# Mutations at the Interface of an Antibody and a Rhodanese Domain

The target is a bacterial rhodanese domain-containing protein: MPKTFGQMVSEAMAAVTAVKPAEAQRRLQQDRNILVIDVRDAADILLTGRIPGAVNISYGSLTYKADQGVPQEWRDPRLQDRSRPIITYCILGPLGTLGAKLLKDMGFTNVAFVEGGIQGWKDAGLPTEAQ

The starting antibody Fv, with its heavy (HC) and light (LC) chains each numbered sequentially, is: VH: EVQLVQSGAEVKKPGASVKVSCKASGYTSTADFIYWVRQAPGQGLEWIGEILPVNGETNFNEKFKSRATLTVDTSTSTAYLELSSLRSEDTAVYYCARLGDDDYWGQGTLVTVSS VL: DIQMTQSPSSLSASVGDRVTITCKASQNIFKSLAWFQQKPGKAPKGLIRSASTLESGVPSRFSGSGSGTDFTLTISSLQPEDFATYYCQQLFDSTLTFGQGTKVEIK

Modelled complex:
Amino acid sequence: MPKTFGQMVSEAMAAVTAVKPAEAQRRLQQDRNILVIDVRDAADILLTGRIPGAVNISYGSLTYKADQGVPQEWRDPRLQDRSRPIITYCILGPLGTLGAKLLKDMGFTNVAFVEGGIQGWKDAGLPTEAQ
Amino acid sequence: EVQLVQSGAEVKKPGASVKVSCKASGYTSTADFIYWVRQAPGQGLEWIGEILPVNGETNFNEKFKSRATLTVDTSTSTAYLELSSLRSEDTAVYYCARLGDDDYWGQGTLVTVSS
Amino acid sequence: DIQMTQSPSSLSASVGDRVTITCKASQNIFKSLAWFQQKPGKAPKGLIRSASTLESGVPSRFSGSGSGTDFTLTISSLQPEDFATYYCQQLFDSTLTFGQGTKVEIK
Repeated sequence: MPKTFGQMVSEAMAAVTAVKPAEAQRRLQQDRNILVIDVRDAADILLTGRIPGAVNISYGSLTYKADQGVPQEWRDPRLQDRSRPIITYCILGPLGTLGAKLLKDMGFTNVAFVEGGIQGWKDAGLPTEAQ
Repeated sequence: EVQLVQSGAEVKKPGASVKVSCKASGYTSTADFIYWVRQAPGQGLEWIGEILPVNGETNFNEKFKSRATLTVDTSTSTAYLELSSLRSEDTAVYYCARLGDDDYWGQGTLVTVSS
Repeated sequence: DIQMTQSPSSLSASVGDRVTITCKASQNIFKSLAWFQQKPGKAPKGLIRSASTLESGVPSRFSGSGSGTDFTLTISSLQPEDFATYYCQQLFDSTLTFGQGTKVEIK
């Protein structure tokens, strides 16, 4: 049986840490080294804005950008320290969860995703940045 | 510039409650957590809890969860810690702090619990 | 709960000495650790976040290092104004535990 999107998300949710928006905000205020990754395609960010300080790295490019065995010009310098704390997110949670699982599989040791994505963030009353 | 000004010293009897205020002056964000920490005489720092003003979400040290209440009045930029069922070991200086781009601490409020 | 253990509990040092204070966590907290300074009669002051990042306005003689469970605060050349008690705090989980403190006395 082929694995479905829902099965992939369920497996990822069991393997990675979820953080609620308020907890994510607390961590960001206390640890300026956290990299927050919006894993959507860039066009989608125009519709919602982003979590303040977040960088956009599409899920489809996370693998080679975080890899240390590919040519240097493919790498993202922000993803070359596997001990760096990472928080991923998307619109509603599922793709952000898959992004966190992907980075964990690649050896990142402190990875979480924002429960409910940027929508959950907005529902908690937290500010966004335009892009 | 941001300043945090706390209410004055209090003397309470065991079993009473105390409510400490922490008023911010200057610009502050409702997305900046307000922290509460206490320090008994001659002792170390002890975290009590935190509140996120924008939505009122709180997180507590389990030791205080049943007796502590954190609130905020965003219209007056004032946070409150209420601690009930006071005991002599609750005698301490109580501090508030705001976490944001810069951290700001209140001057502390001495609460004395004596019979 | 994550327990934070500081050592030593107190120390005496002369101006110009290099001072080292340690903090041990009961579990891996990665680099989620802050250091605070408190002078007598004053509120605490943040010194270091993320184990090694100096807060704004903190003199460069202060430095932090470590990750995982073992962390160090170093004062490279102790000054008279560094007489204080120093605290570590874990920021990894919601229990936000402080260490018991290290009192630095200047002779």

Every structure and binding outcome here is computed rather than measured.

## The heavy chain's first and second loops

Does HC E57R weaken or strengthen the antibody's association with the target? It is predicted to weaken it greatly. The glutamate, in CDR-H2, only grazes target A22 and A124, yet with arginine the complex has no reliable modelled arrangement. Reversing the charge may be costly against a surface that carries target R26, but the original contacts are too faint to explain so large a loss. The starting design remains the parent, the one on which the next candidate is built.

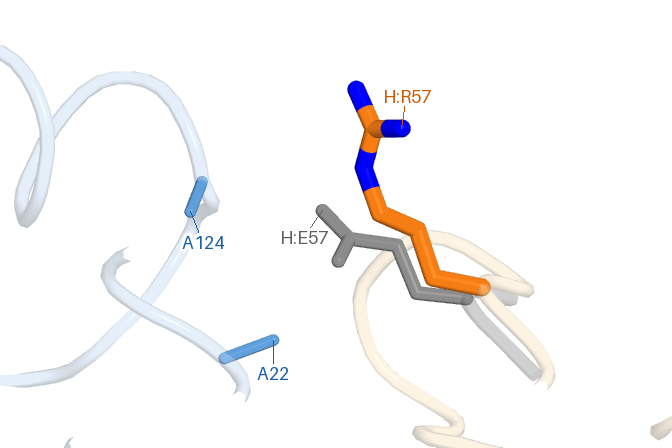
HC E57R is overlaid on the parent's pose near target A22 and A124, with the old side chain gray, the new one orange and target residues blue. These views use one predicted model apiece and draw its polar contacts as dashes; the text follows the consensus of the predictions, so the two can differ.

What does HC Y35W/L52M do to affinity? It leaves predicted affinity about where it was. In CDR-H1, tyrosine hydrogen-bonds to target Q30, whereas tryptophan merely brushes target R26. In CDR-H2, methionine rests against target A22 and L126 just as leucine does, a sensible fit for another nonpolar side chain. Elsewhere, HC D101 gains a salt bridge to target R32, which may offset the lost hydrogen bond. We keep the parent.

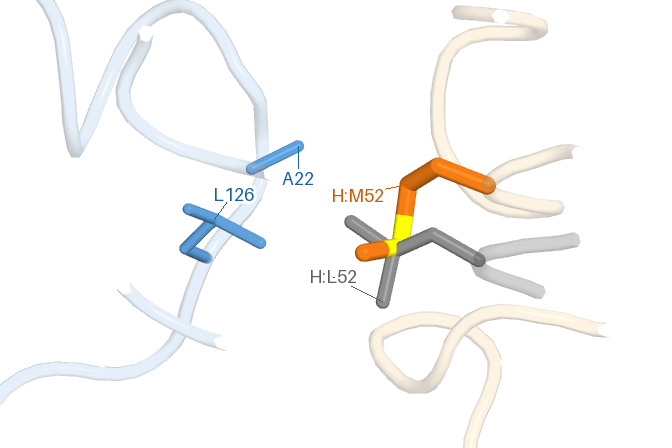
HC L52M is shown beside target A22 and L126.

Does HC D32Q weaken or strengthen binding? It weakens it, by prediction. This CDR-H1 aspartate hydrogen-bonds to target Q29, while the longer, neutral glutamine only leans against it. LC R49 also loses its hydrogen bond to the backbone of that same target residue. A looser hold on target Q29 is a plausible cause, and the aspartate stays.

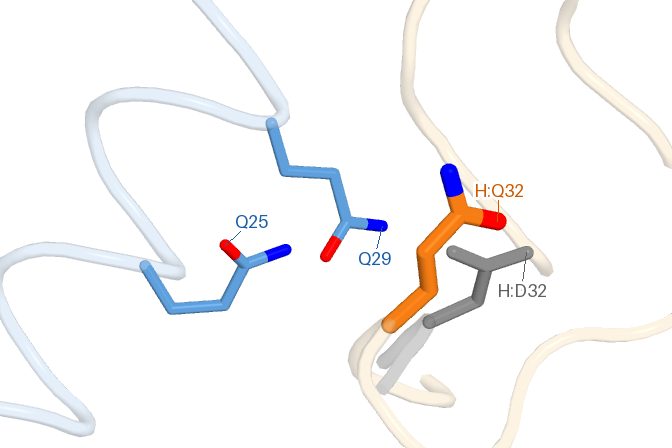
HC D32Q appears with target Q25 and Q29.

## The light chain's loops and framework

Is the LC D93H candidate a weaker or stronger partner for the target? Weaker, the prediction says. In CDR-L3, aspartate scarcely reaches target R26, while histidine makes a backbone hydrogen bond to it. HC D101 gains a salt bridge to target R32, and LC S32 a hydrogen bond to target D31, although LC R49 lets go of the target Q29 backbone. Added bonds, then, do not guarantee a better design. Losing a negative charge near an arginine may outweigh them, and the mutation is dropped.

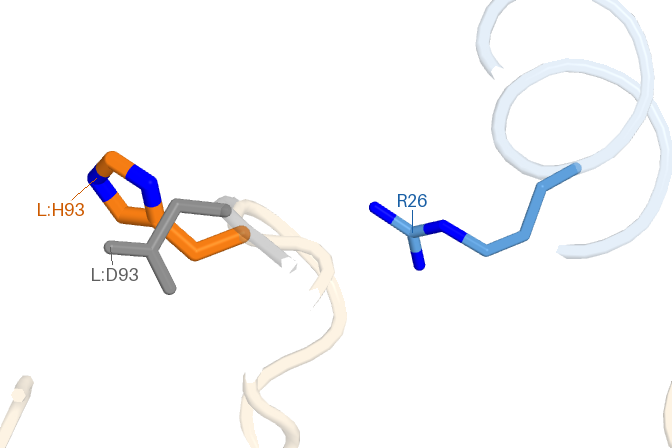
LC D93H is drawn next to target R26.

Is LC F30H/D93E expected to increase affinity? Yes, an increase is expected, and this candidate becomes the parent. In CDR-L1, phenylalanine lies against target T109 and N110, and histidine keeps only the latter contact. Glutamate at LC 93 makes a backbone hydrogen bond to target R26, as histidine does there, but preserves the negative charge. Meanwhile LC R49 moves its hydrogen bond from the target Q29 backbone to target Q30 and no longer sits close to the positive target R32. Better charge matching may contribute, but we cannot credit either mutation alone.

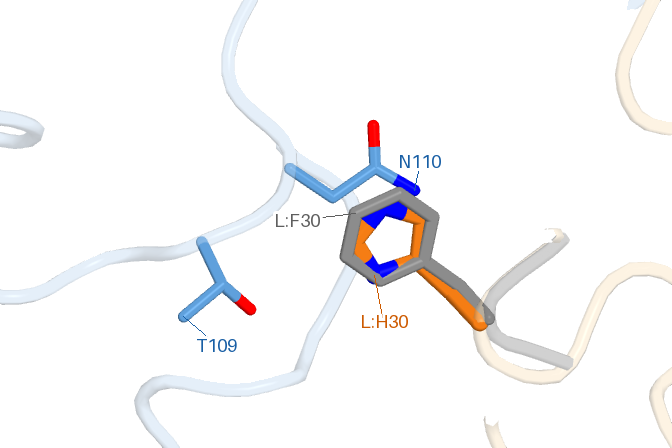
LC F30H is shown with target T109 and N110.

Does LC R49T weaken or strengthen the association? In the model, it does neither. This framework arginine presses against target Q30 and hydrogen-bonds to it, while the short threonine hardly touches it. HC L99 also loses a backbone hydrogen bond to target Q30, and HC L52 gains contact with target L126. The arginine seems less essential than its contacts suggest, but with no clear gain the parent stands.

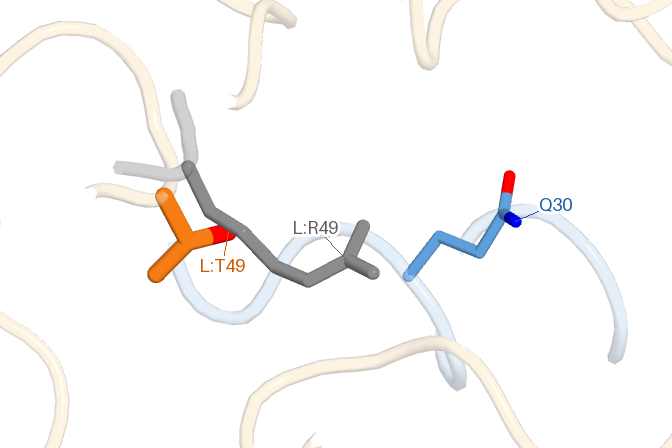
LC R49T appears beside target Q30.

## Around the target helix

What does HC L52E with LC S94H do to affinity? It sharply reduces predicted affinity, leaving no dependable placement for the antibody. In the parent, HC L52 rests on target A22, and LC S94 in CDR-L3 skims target E23 and R26. A charge against alanine could be unfavorable, as could a ring in place of a small serine. This pairing cannot tell us which matters more, and neither is kept.

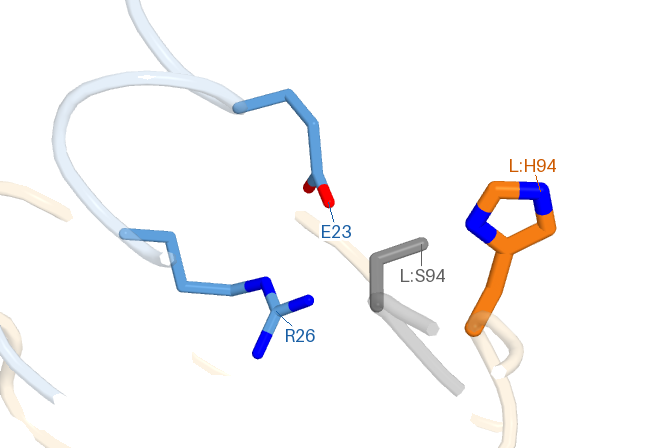
LC S94H is superimposed on the parent's pose, with target E23 and R26.

Does HC A31H with LC F92L weaken or strengthen binding? Modelled binding weakens. At HC 31 in CDR-H1, histidine keeps alanine's contact with target P127 and its backbone hydrogen bond to target Q25, adding another to target Q29. At LC 92 in CDR-L3, phenylalanine lightly touches target E23, R26, R27 and N110, whereas leucine settles against target P85. LC H30 leaves target N110 for S83 and R84, and HC E57 closes on target A22. The light chain may be sitting less favorably, though the two mutations' effects cannot be separated. The parent stays.

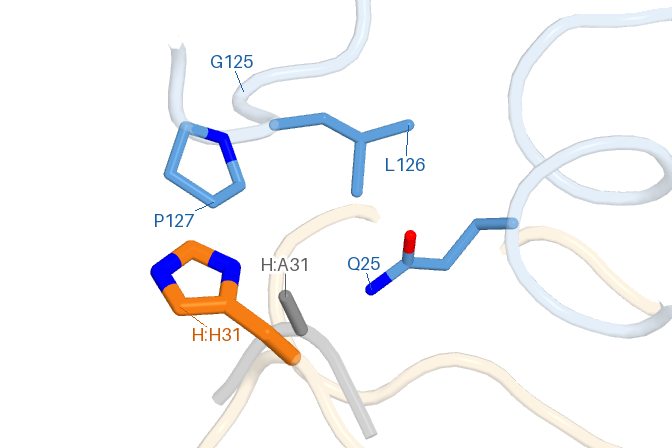
HC A31H is drawn among target Q25, G125, L126 and P127.

Is the LC L91T candidate a weaker or stronger partner? Stronger, according to the prediction, and it becomes the parent. Threonine retains this CDR-L3 leucine's contact with target Q30 and adds a backbone hydrogen bond to target R26. Across the interface, HC L52 picks up target L126. Since the new bond involves backbone, the smaller side chain may help indirectly, by letting the loop settle against the helix.

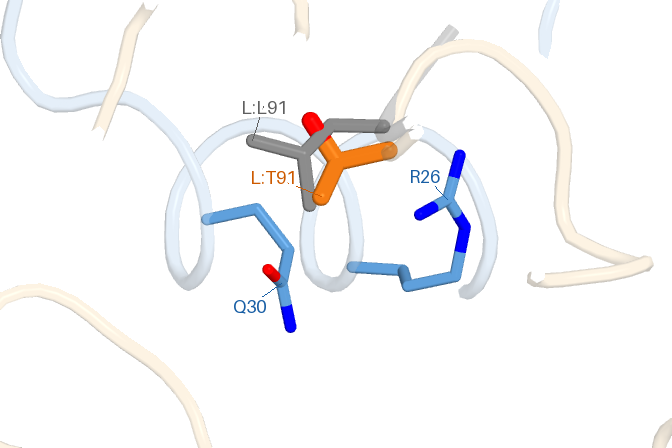
LC L91T is shown with target R26 and Q30.

Is LC S94R expected to increase affinity? No, a large decrease is expected. Serine makes only glancing contact with target E23 and R26, and with arginine no trustworthy pose emerges. A long, positive side chain may crowd the helix or repel target R26. Because this mutation comes alone, it shows that a position with little contact can still be very sensitive. We keep serine.

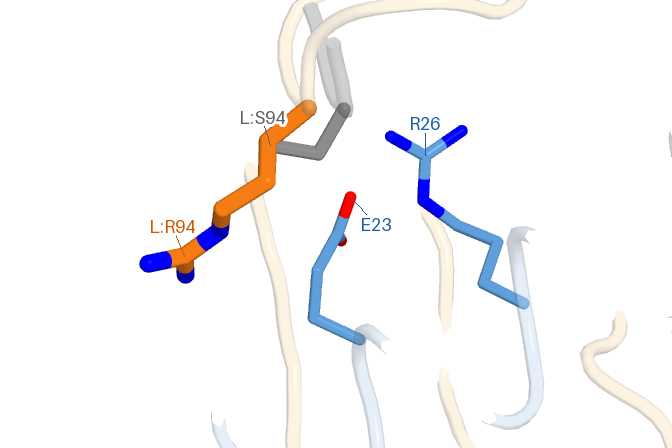
LC S94R appears near target E23 and R26.

Does HC L99R weaken or strengthen the association? It is computed to weaken it. This CDR-H3 leucine makes backbone hydrogen bonds to target Q29 and Q30, and arginine barely meets either. HC D101 stops resting on target R32, and LC R49 trades its bond to target Q30 for one to the target Q29 backbone. New hydrogen bonds, from HC D32 to target Q29 and from LC E93 to target R26, apparently do not compensate. The side chain probably matters by positioning its backbone, and leucine stays.

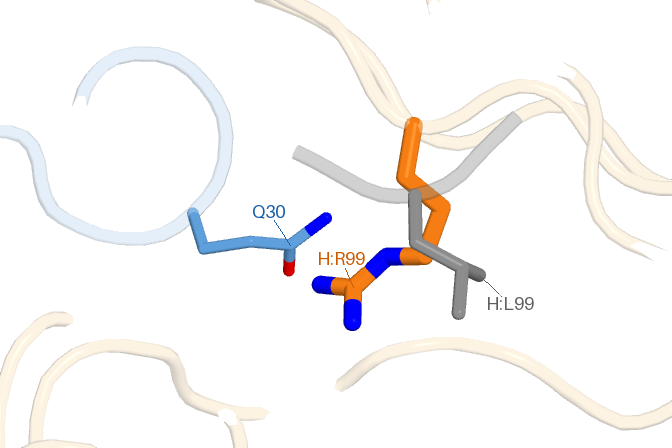
HC L99R is drawn beside target Q30.

And what does HC F33T with LC S94R do to affinity? Predicted affinity falls steeply, and the antibody shifts on the target. The CDR-H1 phenylalanine spans target A22, Q25 and R26. Threonine covers only the last, though it keeps the backbone hydrogen bond to target Q29 and adds a further bond there. Arginine at LC 94 turns serine's light touch into a salt bridge with target E23 and a backbone hydrogen bond to target R26. HC E50 gains a salt bridge to target R26 and HC D32 a hydrogen bond to target Q29, but HC Y35 loses target Q30 and HC D101 loses target R32. Since LC S94R is very damaging alone, we cannot assign a cost to the missing ring. Both mutations are discarded.

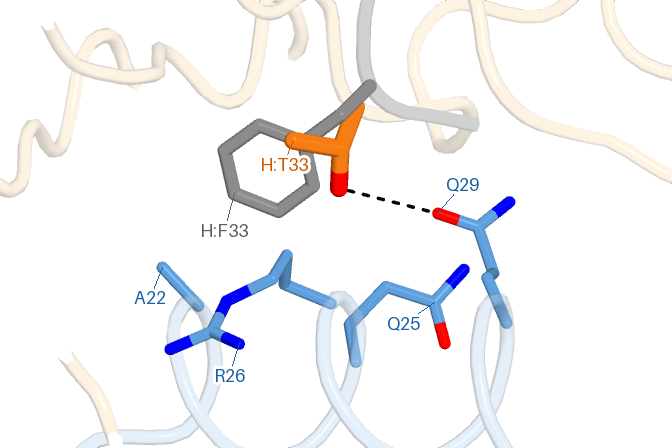
HC F33T is shown against target A22, Q25, R26 and Q29.

Does HC Y35L/L99R weaken or strengthen binding? It weakens predicted binding. Leucine at HC 35 has no stable target contact to replace tyrosine's hydrogen bond to target Q30. Arginine at HC 99 does bond to that glutamine, but gives up the backbone bonds to target Q29 and Q30. HC D32 and LC R49 gain bonds to target Q29, and LC S50 to the target Q30 backbone. Against that, HC F33 loses its bond to target Q29, HC L52 leaves target L126, and HC D101 no longer lies against target R32. HC L99R could account for the decline by itself, and the parent is retained.

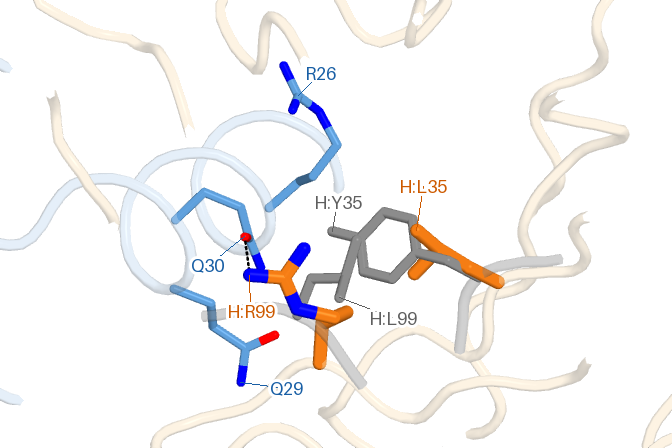
HC Y35L/L99R appears with target R26, Q29 and Q30.

Is the LC E93I/S94W candidate a weaker or stronger partner? Weaker, in the model. Glutamate grazes target R26 and serine grazes target E23 and R26, while their replacements each brush both. These contacts do not explain the loss. Removing a negative charge and adding nonpolar bulk beside charged residues may be to blame, and neither mutation goes forward.

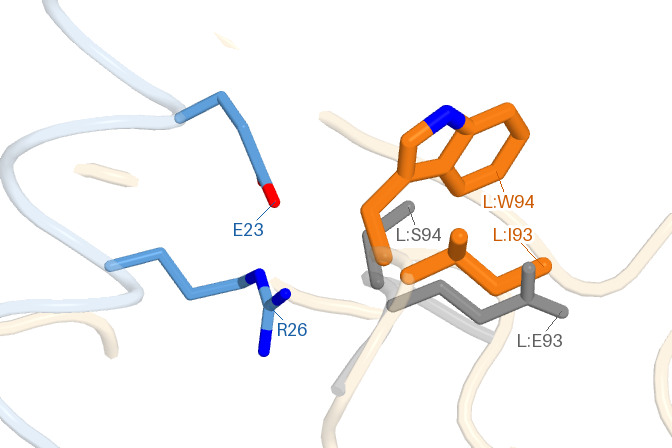
LC E93I/S94W is drawn near target E23 and R26.

## The helix's tip and the adjoining loop

Is LC S50E expected to increase affinity? No, a decrease is expected. Serine in CDR-L2 hydrogen-bonds to target D31. Glutamate instead forms a salt bridge with target R32 and a hydrogen bond to its backbone, but also brings a negative charge close to target D31. That repulsion, together with the lost serine bond, probably outweighs the gains. Serine stays.

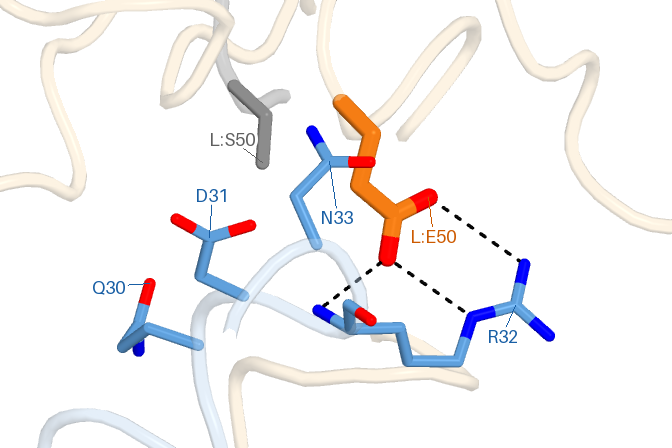
LC S50E is shown with target Q30, D31, R32 and N33.

Does HC D32Y weaken or strengthen the association? It is predicted to strengthen it, and the mutation is kept. In this parent, aspartate lies against target Q29 without the hydrogen bond it makes in the starting design. Tyrosine maintains that contact, and HC D101 gains a backbone-to-backbone hydrogen bond with target Q29. Recall that glutamine fares worse at this position. A broad ring may support the target's amide better, and there is now no aspartate bond to sacrifice, though the different parents limit the comparison.

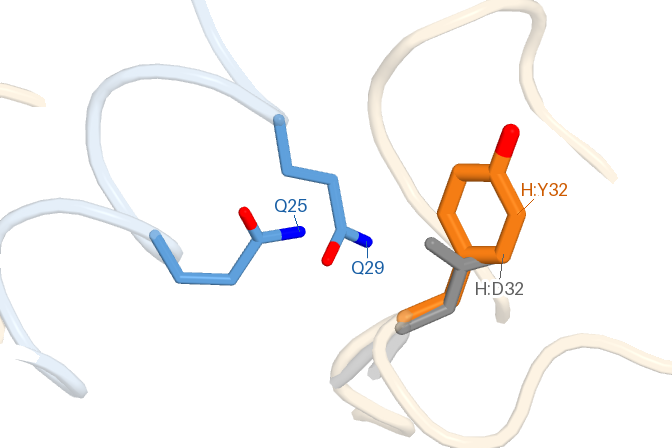
HC D32Y appears beside target Q25 and Q29.

## The whole interface

The best design carries HC D32Y and LC F30H/L91T/D93E. Its interface is confidently modelled, and it is predicted to bind far better than the starting antibody.

Its sequence is: VH: EVQLVQSGAEVKKPGASVKVSCKASGYTSTAYFIYWVRQAPGQGLEWIGEILPVNGETNFNEKFKSRATLTVDTSTSTAYLELSSLRSEDTAVYYCARLGDDDYWGQGTLVTVSS VL: DIQMTQSPSSLSASVGDRVTITCKASQNIHKSLAWFQQKPGKAPKGLIRSASTLESGVPSRFSGSGSGTDFTLTISSLQPEDFATYYCQQTFESTLTFGQGTKVEIK

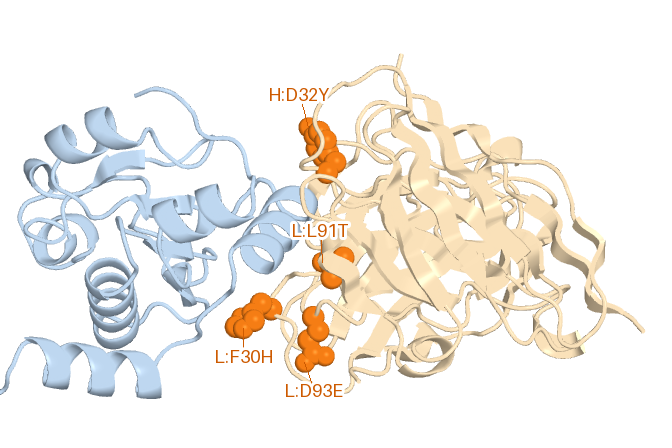
The whole final complex is shown with the target pale blue, the antibody pale orange and the side chains that differ from the start as orange spheres.

So what does this target want? The predictions favor a close hold on target R26, Q29 and Q30, much of it through backbone hydrogen bonds. On the heavy chain, they favor tyrosine at HC 32 and leucine over arginine at HC 99. The best design also has aromatic HC F33 across the helix, HC Y35 bonded to target Q30, nonpolar HC L52 on target A22 and L126, and acidic HC D101 paired with target R32, although none of these is tested alone. On the light chain, they favor threonine at LC 91, small serines at LC 50 and LC 94, and histidine at LC 30 together with glutamate at LC 93.

The predictions argue against arginine at HC 57 or HC 99, glutamine at HC 32, bulky or positive residues at LC 94, removing the acid at LC 93, and adding one at LC 50 beside target D31. Throughout, a new bond has to be weighed against the charges and contacts it disturbs.